# Nanobody substitutions against a winged helix-turn-helix regulator

The target is a winged helix-turn-helix transcriptional regulator from Pseudomonadota.

Target sequence: MNLKEGSLDQTFIALADPTRRAILARLNEGEARVTEIAEPFPISLNSVSKHIRLLERAELVKRERVGREHVLSLNPNGLDEVAAWIEETKSFWLTRFAALDALLKKKKAEGT

Starting nanobody, numbered sequentially along the chain: EVQLVESGGGLVQAGGSLRLSCVASGIGASLEIMAWYRQPPGNERDWVATITDDGTAYADSVKGRFTVSRDNAKNTLYLQMNSLEPEDTATYYCWDMVRGIWGQGTLVTVSS

This is the structural model for those sequences.
């Protein structure tokens, strides 16, 4: 069953785990089979596969069949929506803090 | 940014021991999922050991001889290497698996 998901929420859920972030970092080094991804982790292949499925549902990782093997790679646009949200939110925070800082400096100068 | 610096490499006779250290520094440095890799002369980088909150894992070639550990208060990863063999000669790298950051490496030479 293919569920339509809120991609922002799904992406944050997928990223909220250090094993899944480590899988993404490994795929930055290049595409890989599931067994290659799993090798350095002290957890079962089944557990790694479950992590990979969560990354696929979030559209952060894509799977291609090459002959009899499945090769996993990063989806190049998968972080675009989260990155935009974070950048907009941070920009708003910095603007608000800069305005407060300016107000506090003005009050200090007037008090002197 | 996070930086990793390895130390403790050197020349040792077969049967000897060395302890490698990897210090993580910089804003946000932490040792969530950390690994040791090694690159023998003229060869590709091979996985050696991993440590996470869930446990440790070792390559078959080093099981029973090498022990990975960490001191989170000091942001330091360790590799205790016992019963060293000439085949253990390599540059040893620590790797932050979550951030995808490598250290500079420390050379271990095991003489017969």
């Amino acid at each position: 069953m293919n569920l339509k998901e809120g991609s922002l929420d799904q992406t944050f859920i997928a990223l909220a785990d250090p094993t899944r972030r480590a899988i993404l970092a490994r795929l930055n080094e290049g595409e890989a089979r599931v067994t290659e991804i799993a090798e350095p982790f002290p957890i079962s292949l089944n557990s790694v596969s479950k992590h990979i499925r969560l990354l696929e549902r979030a559209e952060l990782v894509k799977r291609e069949r090459v002959g009899r093997e499945h090769v996993l790679s990063l989806n190049p646009n998968g972080l675009d929506e989260v990155a935009a949200w974070i950048e907009e939110t941070k920009s708003f925070w910095l603007t608000r803090f800069a305005a407060l800082d300016a107000l506090l400096k003005k009050k200090k100068a007037e008090g002197t | 940014e996070v930086q990793l610096v390895e130390s403790g490499g050197g020349l040792v006779q077969a049967g000897g021991s060395l302890r490698l250290s990897c210090v993580a520094s910089g804003i946000g440095a932490s040792l969530e999922i950390m690994a040791w890799y090694r690159q023998p002369p003229g060869n590709e980088r091979d996985w050696v050991a991993t440590i996470t909150d869930d446990g440790t894992a070792y390559a078959d070639s080093v099981k029973g001889r090498f022990t990975v550990s960490r001191d989170n208060a000091k942001n330091t990863l360790y590799l205790q290497m016992n019963s060293l063999e000439p085949e253990d000669t390599a540059t040893y790298y620590c790797w932050d698996m979550v951030r995808g950051i490598w250290g500079q490496g420390t050379l271990v030479t095991v003489s017969s």

All the complexes described here are computer models, and the binding outcomes drawn from them are predictions rather than measurements.

1. What happens when Thr50, in the binder's CDR2, is changed to Asn? Computed binding goes down sharply. In the starting design, which is the first template, Thr50 rests against Pro40 in a target loop and forms a hydrogen bond with that residue's backbone. With Asn, the model cannot place the binder reliably, so there are no new contacts to interpret. Asn can also donate a hydrogen bond, but its polar group sits farther from the main chain and it lacks the methyl group of Thr, so it may be unable to bond and pack in the same space.

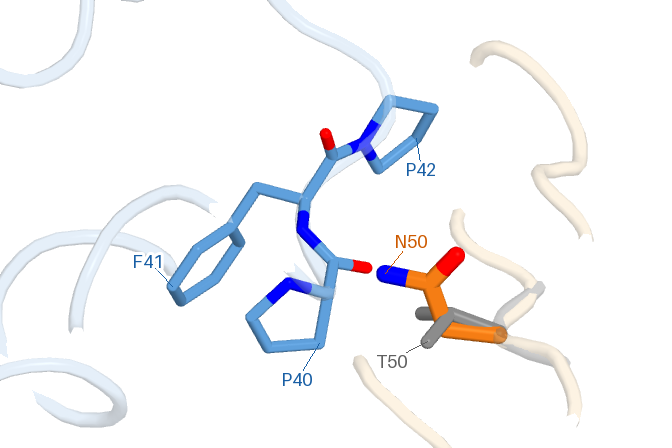
Thr50 to Asn, laid onto the template's pose near target Pro40, Phe41 and Pro42, with the old side chain in gray, the new one in orange and target residues in blue. In every panel, a dashed line is a polar contact in that particular model; the text counts only contacts that most of the models share.

2. How does the design respond to Met97 to Phe in CDR3? This variant ranks far lower than the template. Met97 lies against the target's Pro40 and Phe41, and once it is replaced the modeled complex has no dependable arrangement. An aromatic ring might seem a natural partner for those two residues, but Phe is broad and rigid where Met is slender and flexible. The likely lesson is that shape matters here as well as hydrophobicity.

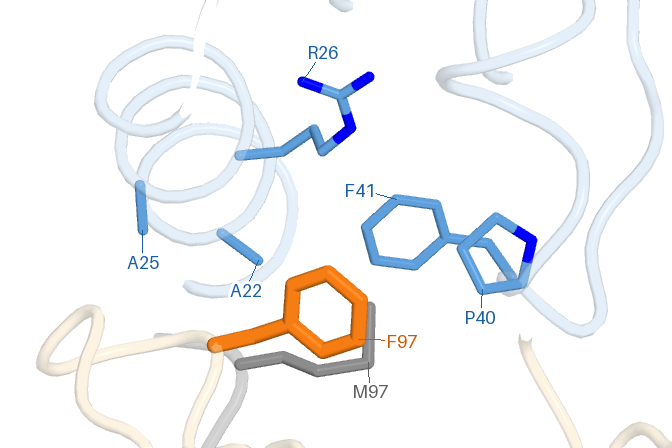
Met97 to Phe, with target Ala22, Ala25, Arg26, Pro40 and Phe41.

3. What is the effect of Ala57 to Met, back in CDR2? Predicted binding is reduced. The binder's Ala57 sits against the target's Pro42, and Met touches the same proline without finding another partner. The longer nonpolar chain appears to bring bulk that earns nothing in return, and Ala stays.

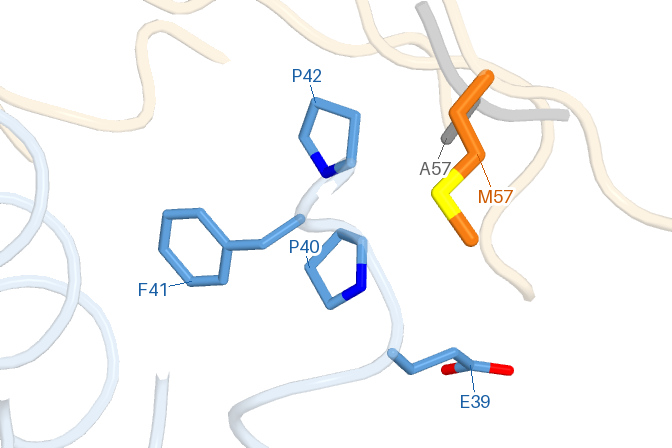
Ala57 to Met, with target Glu39, Pro40, Phe41 and Pro42.

4. And if the substitution is Ala57 to Val? It is predicted to weaken binding. Val also meets only Pro42 on the target, so the contacts alone do not explain the loss. With a long side chain and a short, branched one both ranking below Ala, extra hydrophobic volume by itself does not seem useful at this position.

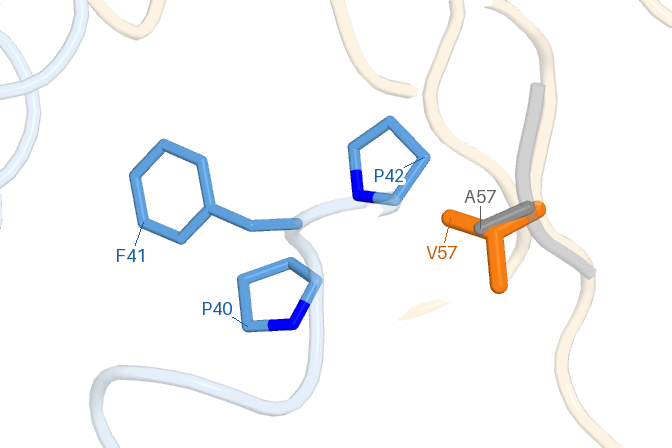
Ala57 to Val, with target Pro40, Phe41 and Pro42.

5. Where does Thr50 to Asp leave the design? It ranks far below the template. The threonine that bonds to and leans on the target's Pro40 is gone, and the model again settles on no trustworthy complex. Asp is normally charged and cannot donate a hydrogen bond to a backbone carbonyl. Since neutral Asn also fares badly, however, charge cannot be the whole explanation, and the two variants together suggest a need for the compact hydroxyl and methyl pairing of Thr.

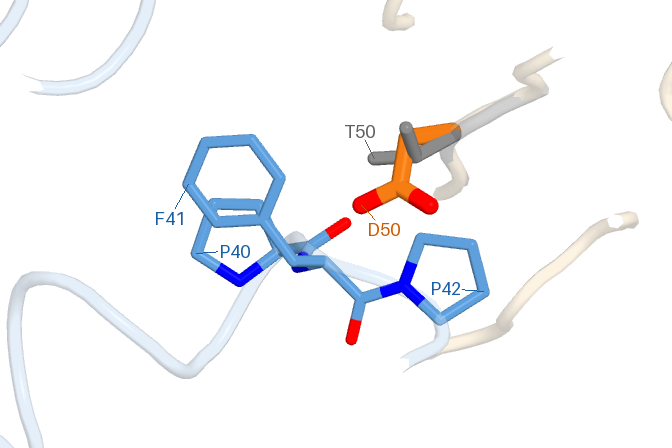
Thr50 to Asp, laid onto the template's pose near target Pro40, Phe41 and Pro42.

6. What comes of Gly100 to Arg in CDR3? The substitution is predicted to be very damaging. The binder's Gly100 only grazes Ala25 on a target helix, whereas Arg lies against Ala25 and Glu29 and forms a salt bridge with the latter. These contacts look favorable and do not account for the result. One possibility is that CDR3 relies on a backbone shape that glycine adopts easily and other residues do not. A new salt bridge is no guarantee of a higher rank, and the template is still the starting design.

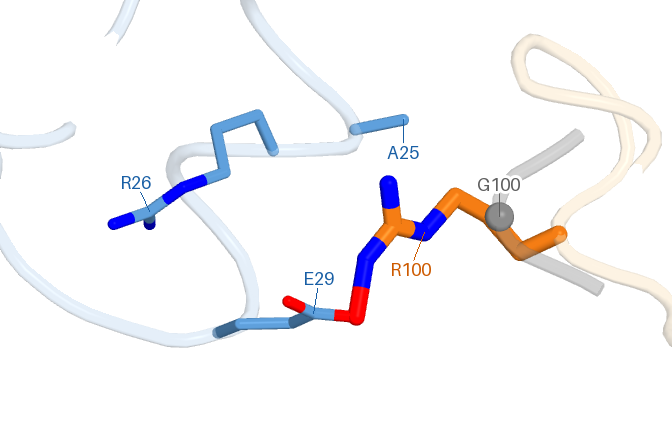
Gly100 to Arg, with target Ala25, Arg26 and Glu29.

7. How does Ala57 to Lys fare? Predicted binding is improved. Lys keeps the contact that Ala makes with the target's Pro42 and adds hydrogen bonds to the backbone of Glu39 and Phe41. This is where a target helix ends and a loop begins, and such places often expose carbonyl oxygens that suit a positively charged donor. Met has similar reach but no such group, which suggests that the gain comes from the amino tip of Lys. This variant becomes the template.

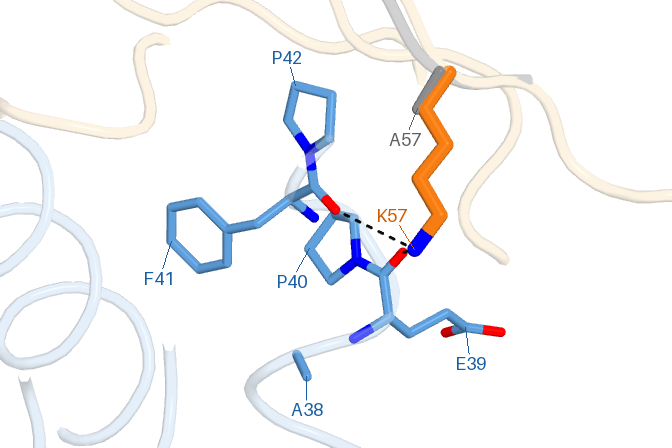
Ala57 to Lys, with target Ala38, Glu39, Pro40, Phe41 and Pro42.

8. With Lys57 in place, what does Val98 to Leu do in CDR3? Predicted binding is essentially unchanged. In this template, the binder's Val98 nestles against Pro18 and Arg21 on a target helix, and Leu contacts the same pair. Either side chain can offer a nonpolar surface to the proline ring and the hydrocarbon stem of the arginine. There seems to be room for the extra carbon but no reward for it, so Val is retained.

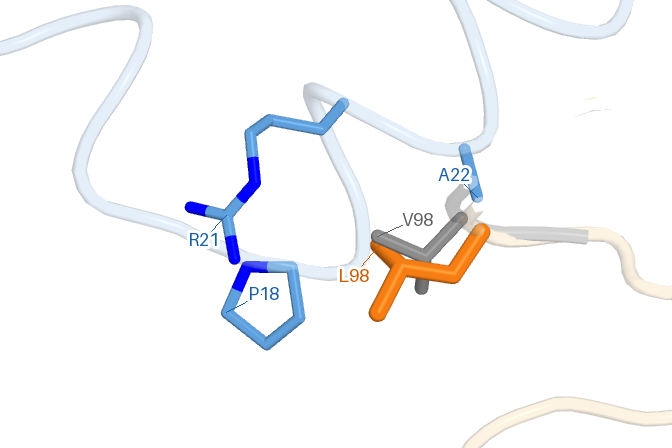
Val98 to Leu, with target Pro18, Arg21 and Ala22.

9. Does Ser30 to Asn, in CDR1, make a difference? Computed binding stays about level. Neither Ser nor Asn at this binder position makes any persistent contact with the target. Exchanging small polar residues outside the contact surface would be expected to matter little, even within a CDR, and the template keeps Ser30.

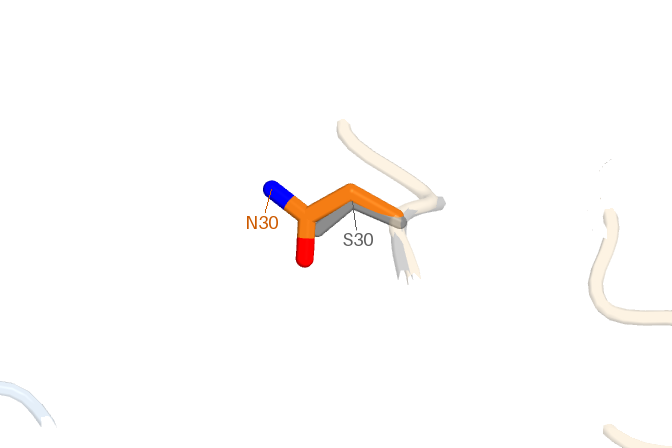
Ser30 to Asn, with no target residue near enough to be drawn.

10. What about Thr56 to Ser in CDR2? It is predicted to be tolerated, with no clear gain. The binder's Thr56 just brushes the target's Pro42, and Ser, which lacks the methyl group, loses that faint touch. The contact evidently contributes little, even though it is next door to Lys57. Thr56 remains in the template.

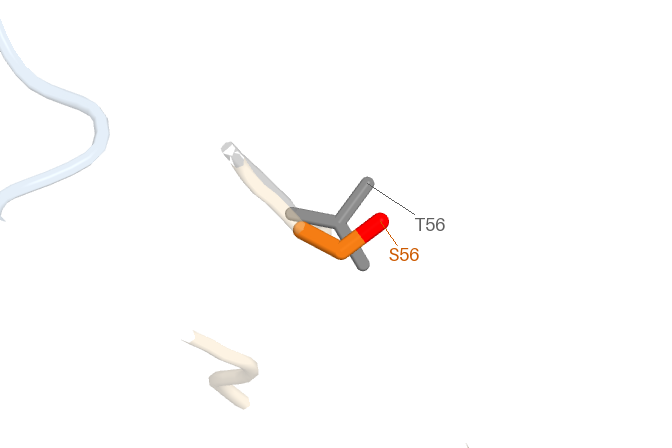
Thr56 to Ser, with no target residue near enough to be drawn.

11. How does Lys57 to Arg compare with the template? It ranks lower. Arg keeps the positive charge and the hydrogen bond to the backbone of the target's Glu39, and it spreads along Glu39, Pro40, Phe41 and Pro42. However, it loses the hydrogen bond to the Phe41 backbone. The compact tip of Lys probably fits between these backbone groups in a way that the flat guanidinium of Arg cannot, and wider packing does not seem to compensate.

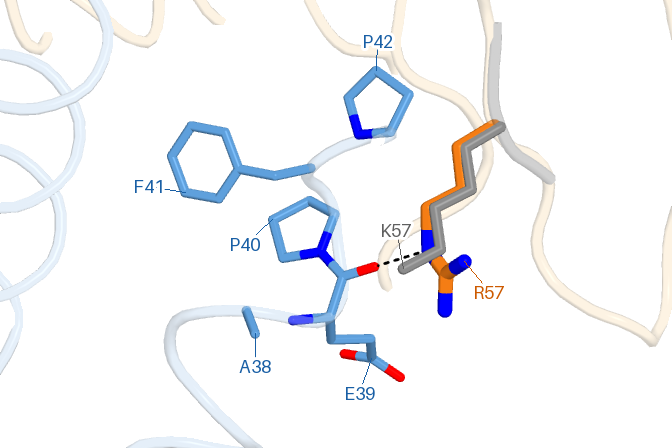
Lys57 to Arg, with target Ala38, Glu39, Pro40, Phe41 and Pro42.

12. What follows from Lys57 to Ser? Computed binding goes down. Ser still touches the target's Pro42, but the hydrogen bonds to the backbone of Glu39 and Phe41 disappear. Its hydroxyl is a capable donor, yet it is probably held too close to the binder's main chain to reach them. Polarity apparently has to come with the right length.

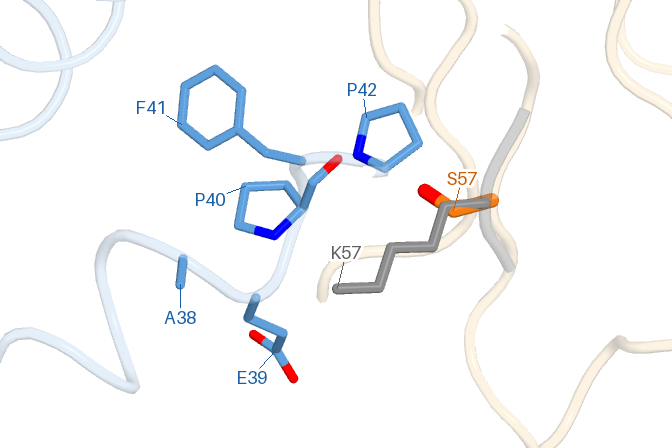
Lys57 to Ser, with target Ala38, Glu39, Pro40, Phe41 and Pro42.

13. And what is the result of Lys57 to Tyr? This substitution is predicted to weaken binding greatly. Tyr has both length and a hydroxyl, but in the model it only lies against the target's Pro42 and makes none of the backbone hydrogen bonds of Lys. Ser loses those bonds too, at a smaller cost, so the rigid ring may impose an additional penalty of fit. Lys57 stays.

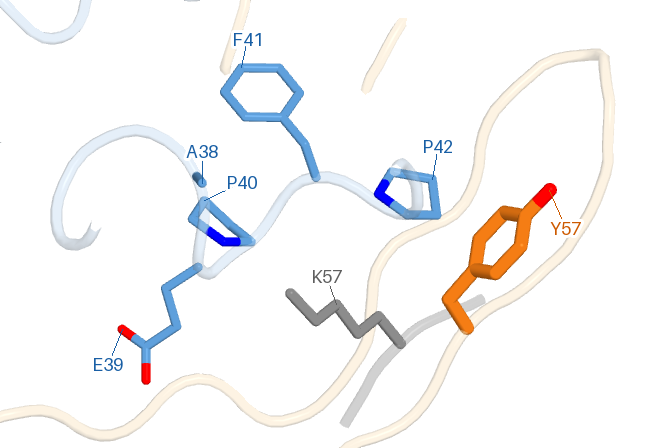
Lys57 to Tyr, with target Ala38, Glu39, Pro40, Phe41 and Pro42.

14. What does Met97 to Ile do in CDR3? Predicted binding is severely reduced. In place of a complex with Met97 packed against the target's Pro40 and Phe41, the model gives no reliable placement of the binder. Ile is hydrophobic and close to Met in volume, but it branches next to the backbone and has less reach. Taken with the Phe variant, this suggests that the site needs an unbranched chain that can bend to fit.

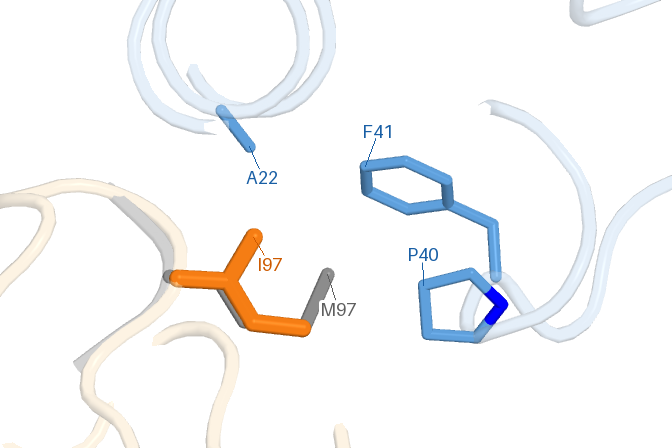
Met97 to Ile, with target Ala22, Pro40 and Phe41.

15. How is the design affected by Val98 to Asp, one position along? Computed binding drops. Asp stays in contact with the target's Arg21 and gains a salt bridge to it, but gives up the packing against Pro18 that both Val and Leu provide. Covering the proline with a nonpolar group appears to be worth more than the added charge pair. Arg21 also already has an acidic partner in the binder's Glu32, which may limit the value of another.

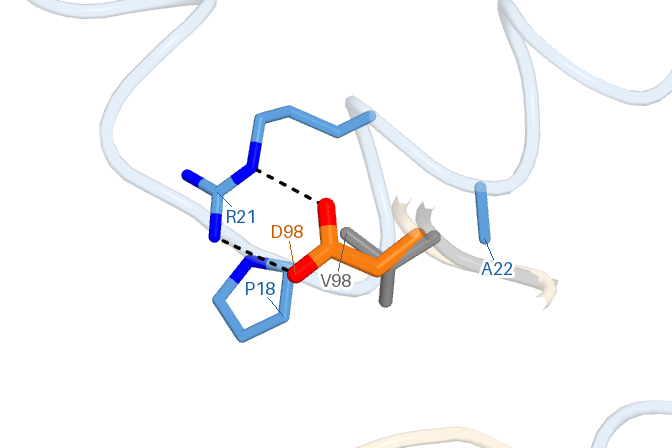
Val98 to Asp, with target Pro18, Arg21 and Ala22.

16. What happens with Thr52 to Ser in CDR2? The substitution is predicted to be advantageous. The binder's Thr52 packs against the target's Pro42, while Ser makes only a glancing contact with it. At the same time, the binder's Asp54 comes to rest against the target's Ile43. Removing the methyl group may let CDR2 settle differently along the target loop, so that less contact at one position allows more nearby. This variant, carrying Ser52 and Lys57, becomes the template.

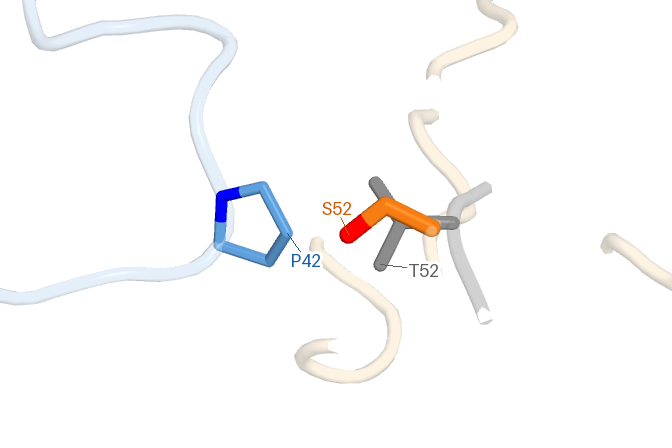
Thr52 to Ser, with target Pro42.

17. What is the consequence of Glu32 to Leu in CDR1? The variant ranks about level with the template. The binder's Glu32 touches the target's Pro18 and forms a salt bridge with Arg21, whereas Leu keeps the Pro18 contact alone. The salt bridge may be worth little because water competes for both charges, or the nonpolar surface of Leu may make up for its loss. The contacts cannot separate these explanations, and Glu32 is kept.

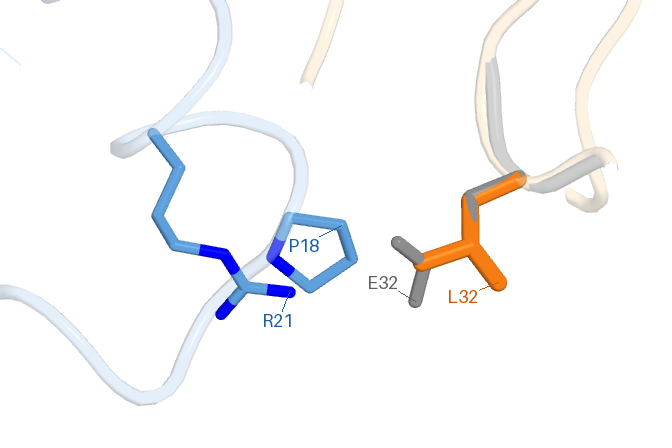
Glu32 to Leu, with target Pro18 and Arg21.

The best design overall carries two substitutions, Ala57 to Lys and Thr52 to Ser. It ranks far higher than the starting nanobody, and its interface is modeled with confidence.

Final sequence: EVQLVESGGGLVQAGGSLRLSCVASGIGASLEIMAWYRQPPGNERDWVATISDDGTKYADSVKGRFTVSRDNAKNTLYLQMNSLEPEDTATYYCWDMVRGIWGQGTLVTVSS

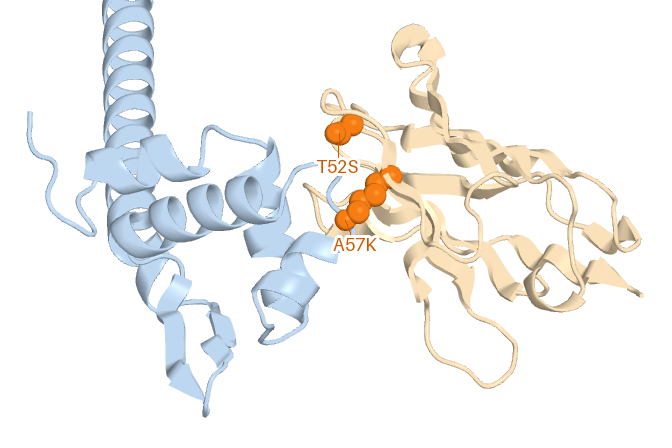
The whole final complex, with the target in pale blue, the binder in pale orange and the side chains that differ from the start as orange spheres.

What, then, does this target want from a binder? The predictions favor a close fit to the target stretch from Glu39 to Ile43, where a helix runs into a loop. On the binder, they favor Thr at position 50 to bond to the Pro40 backbone and pack against Pro40 and Pro42, and flexible Met at 97 to lie against Pro40 and Phe41. Position 57 does best with Lys, whose amino group can reach the backbone of both Glu39 and Phe41. At 52 the smaller Ser is preferred to Thr, and it comes with a contact between the binder's Asp54 and the target's Ile43.

On the target helix bearing Pro18 and Arg21, the predictions favor a nonpolar residue at binder position 98, either Val or Leu, while position 32 accepts Glu or Leu. The final model also has the binder's Ile33 against Pro18 and Thr19, Trp47 against Glu39 and Pro40, Trp95 against Glu29, and Trp102 hydrogen bonded to Glu29, although no variant tests how much these contribute. Binder positions 30 and 56 tolerate the conservative changes tried.

The predictions argue against Asn or Asp at binder position 50, a ring or an early branch at 97, and bulk at 57 that lacks the backbone hydrogen bonds of Lys. They also argue against giving up Val98 or Gly100 for a salt bridge, since both variants form one and still rank lower.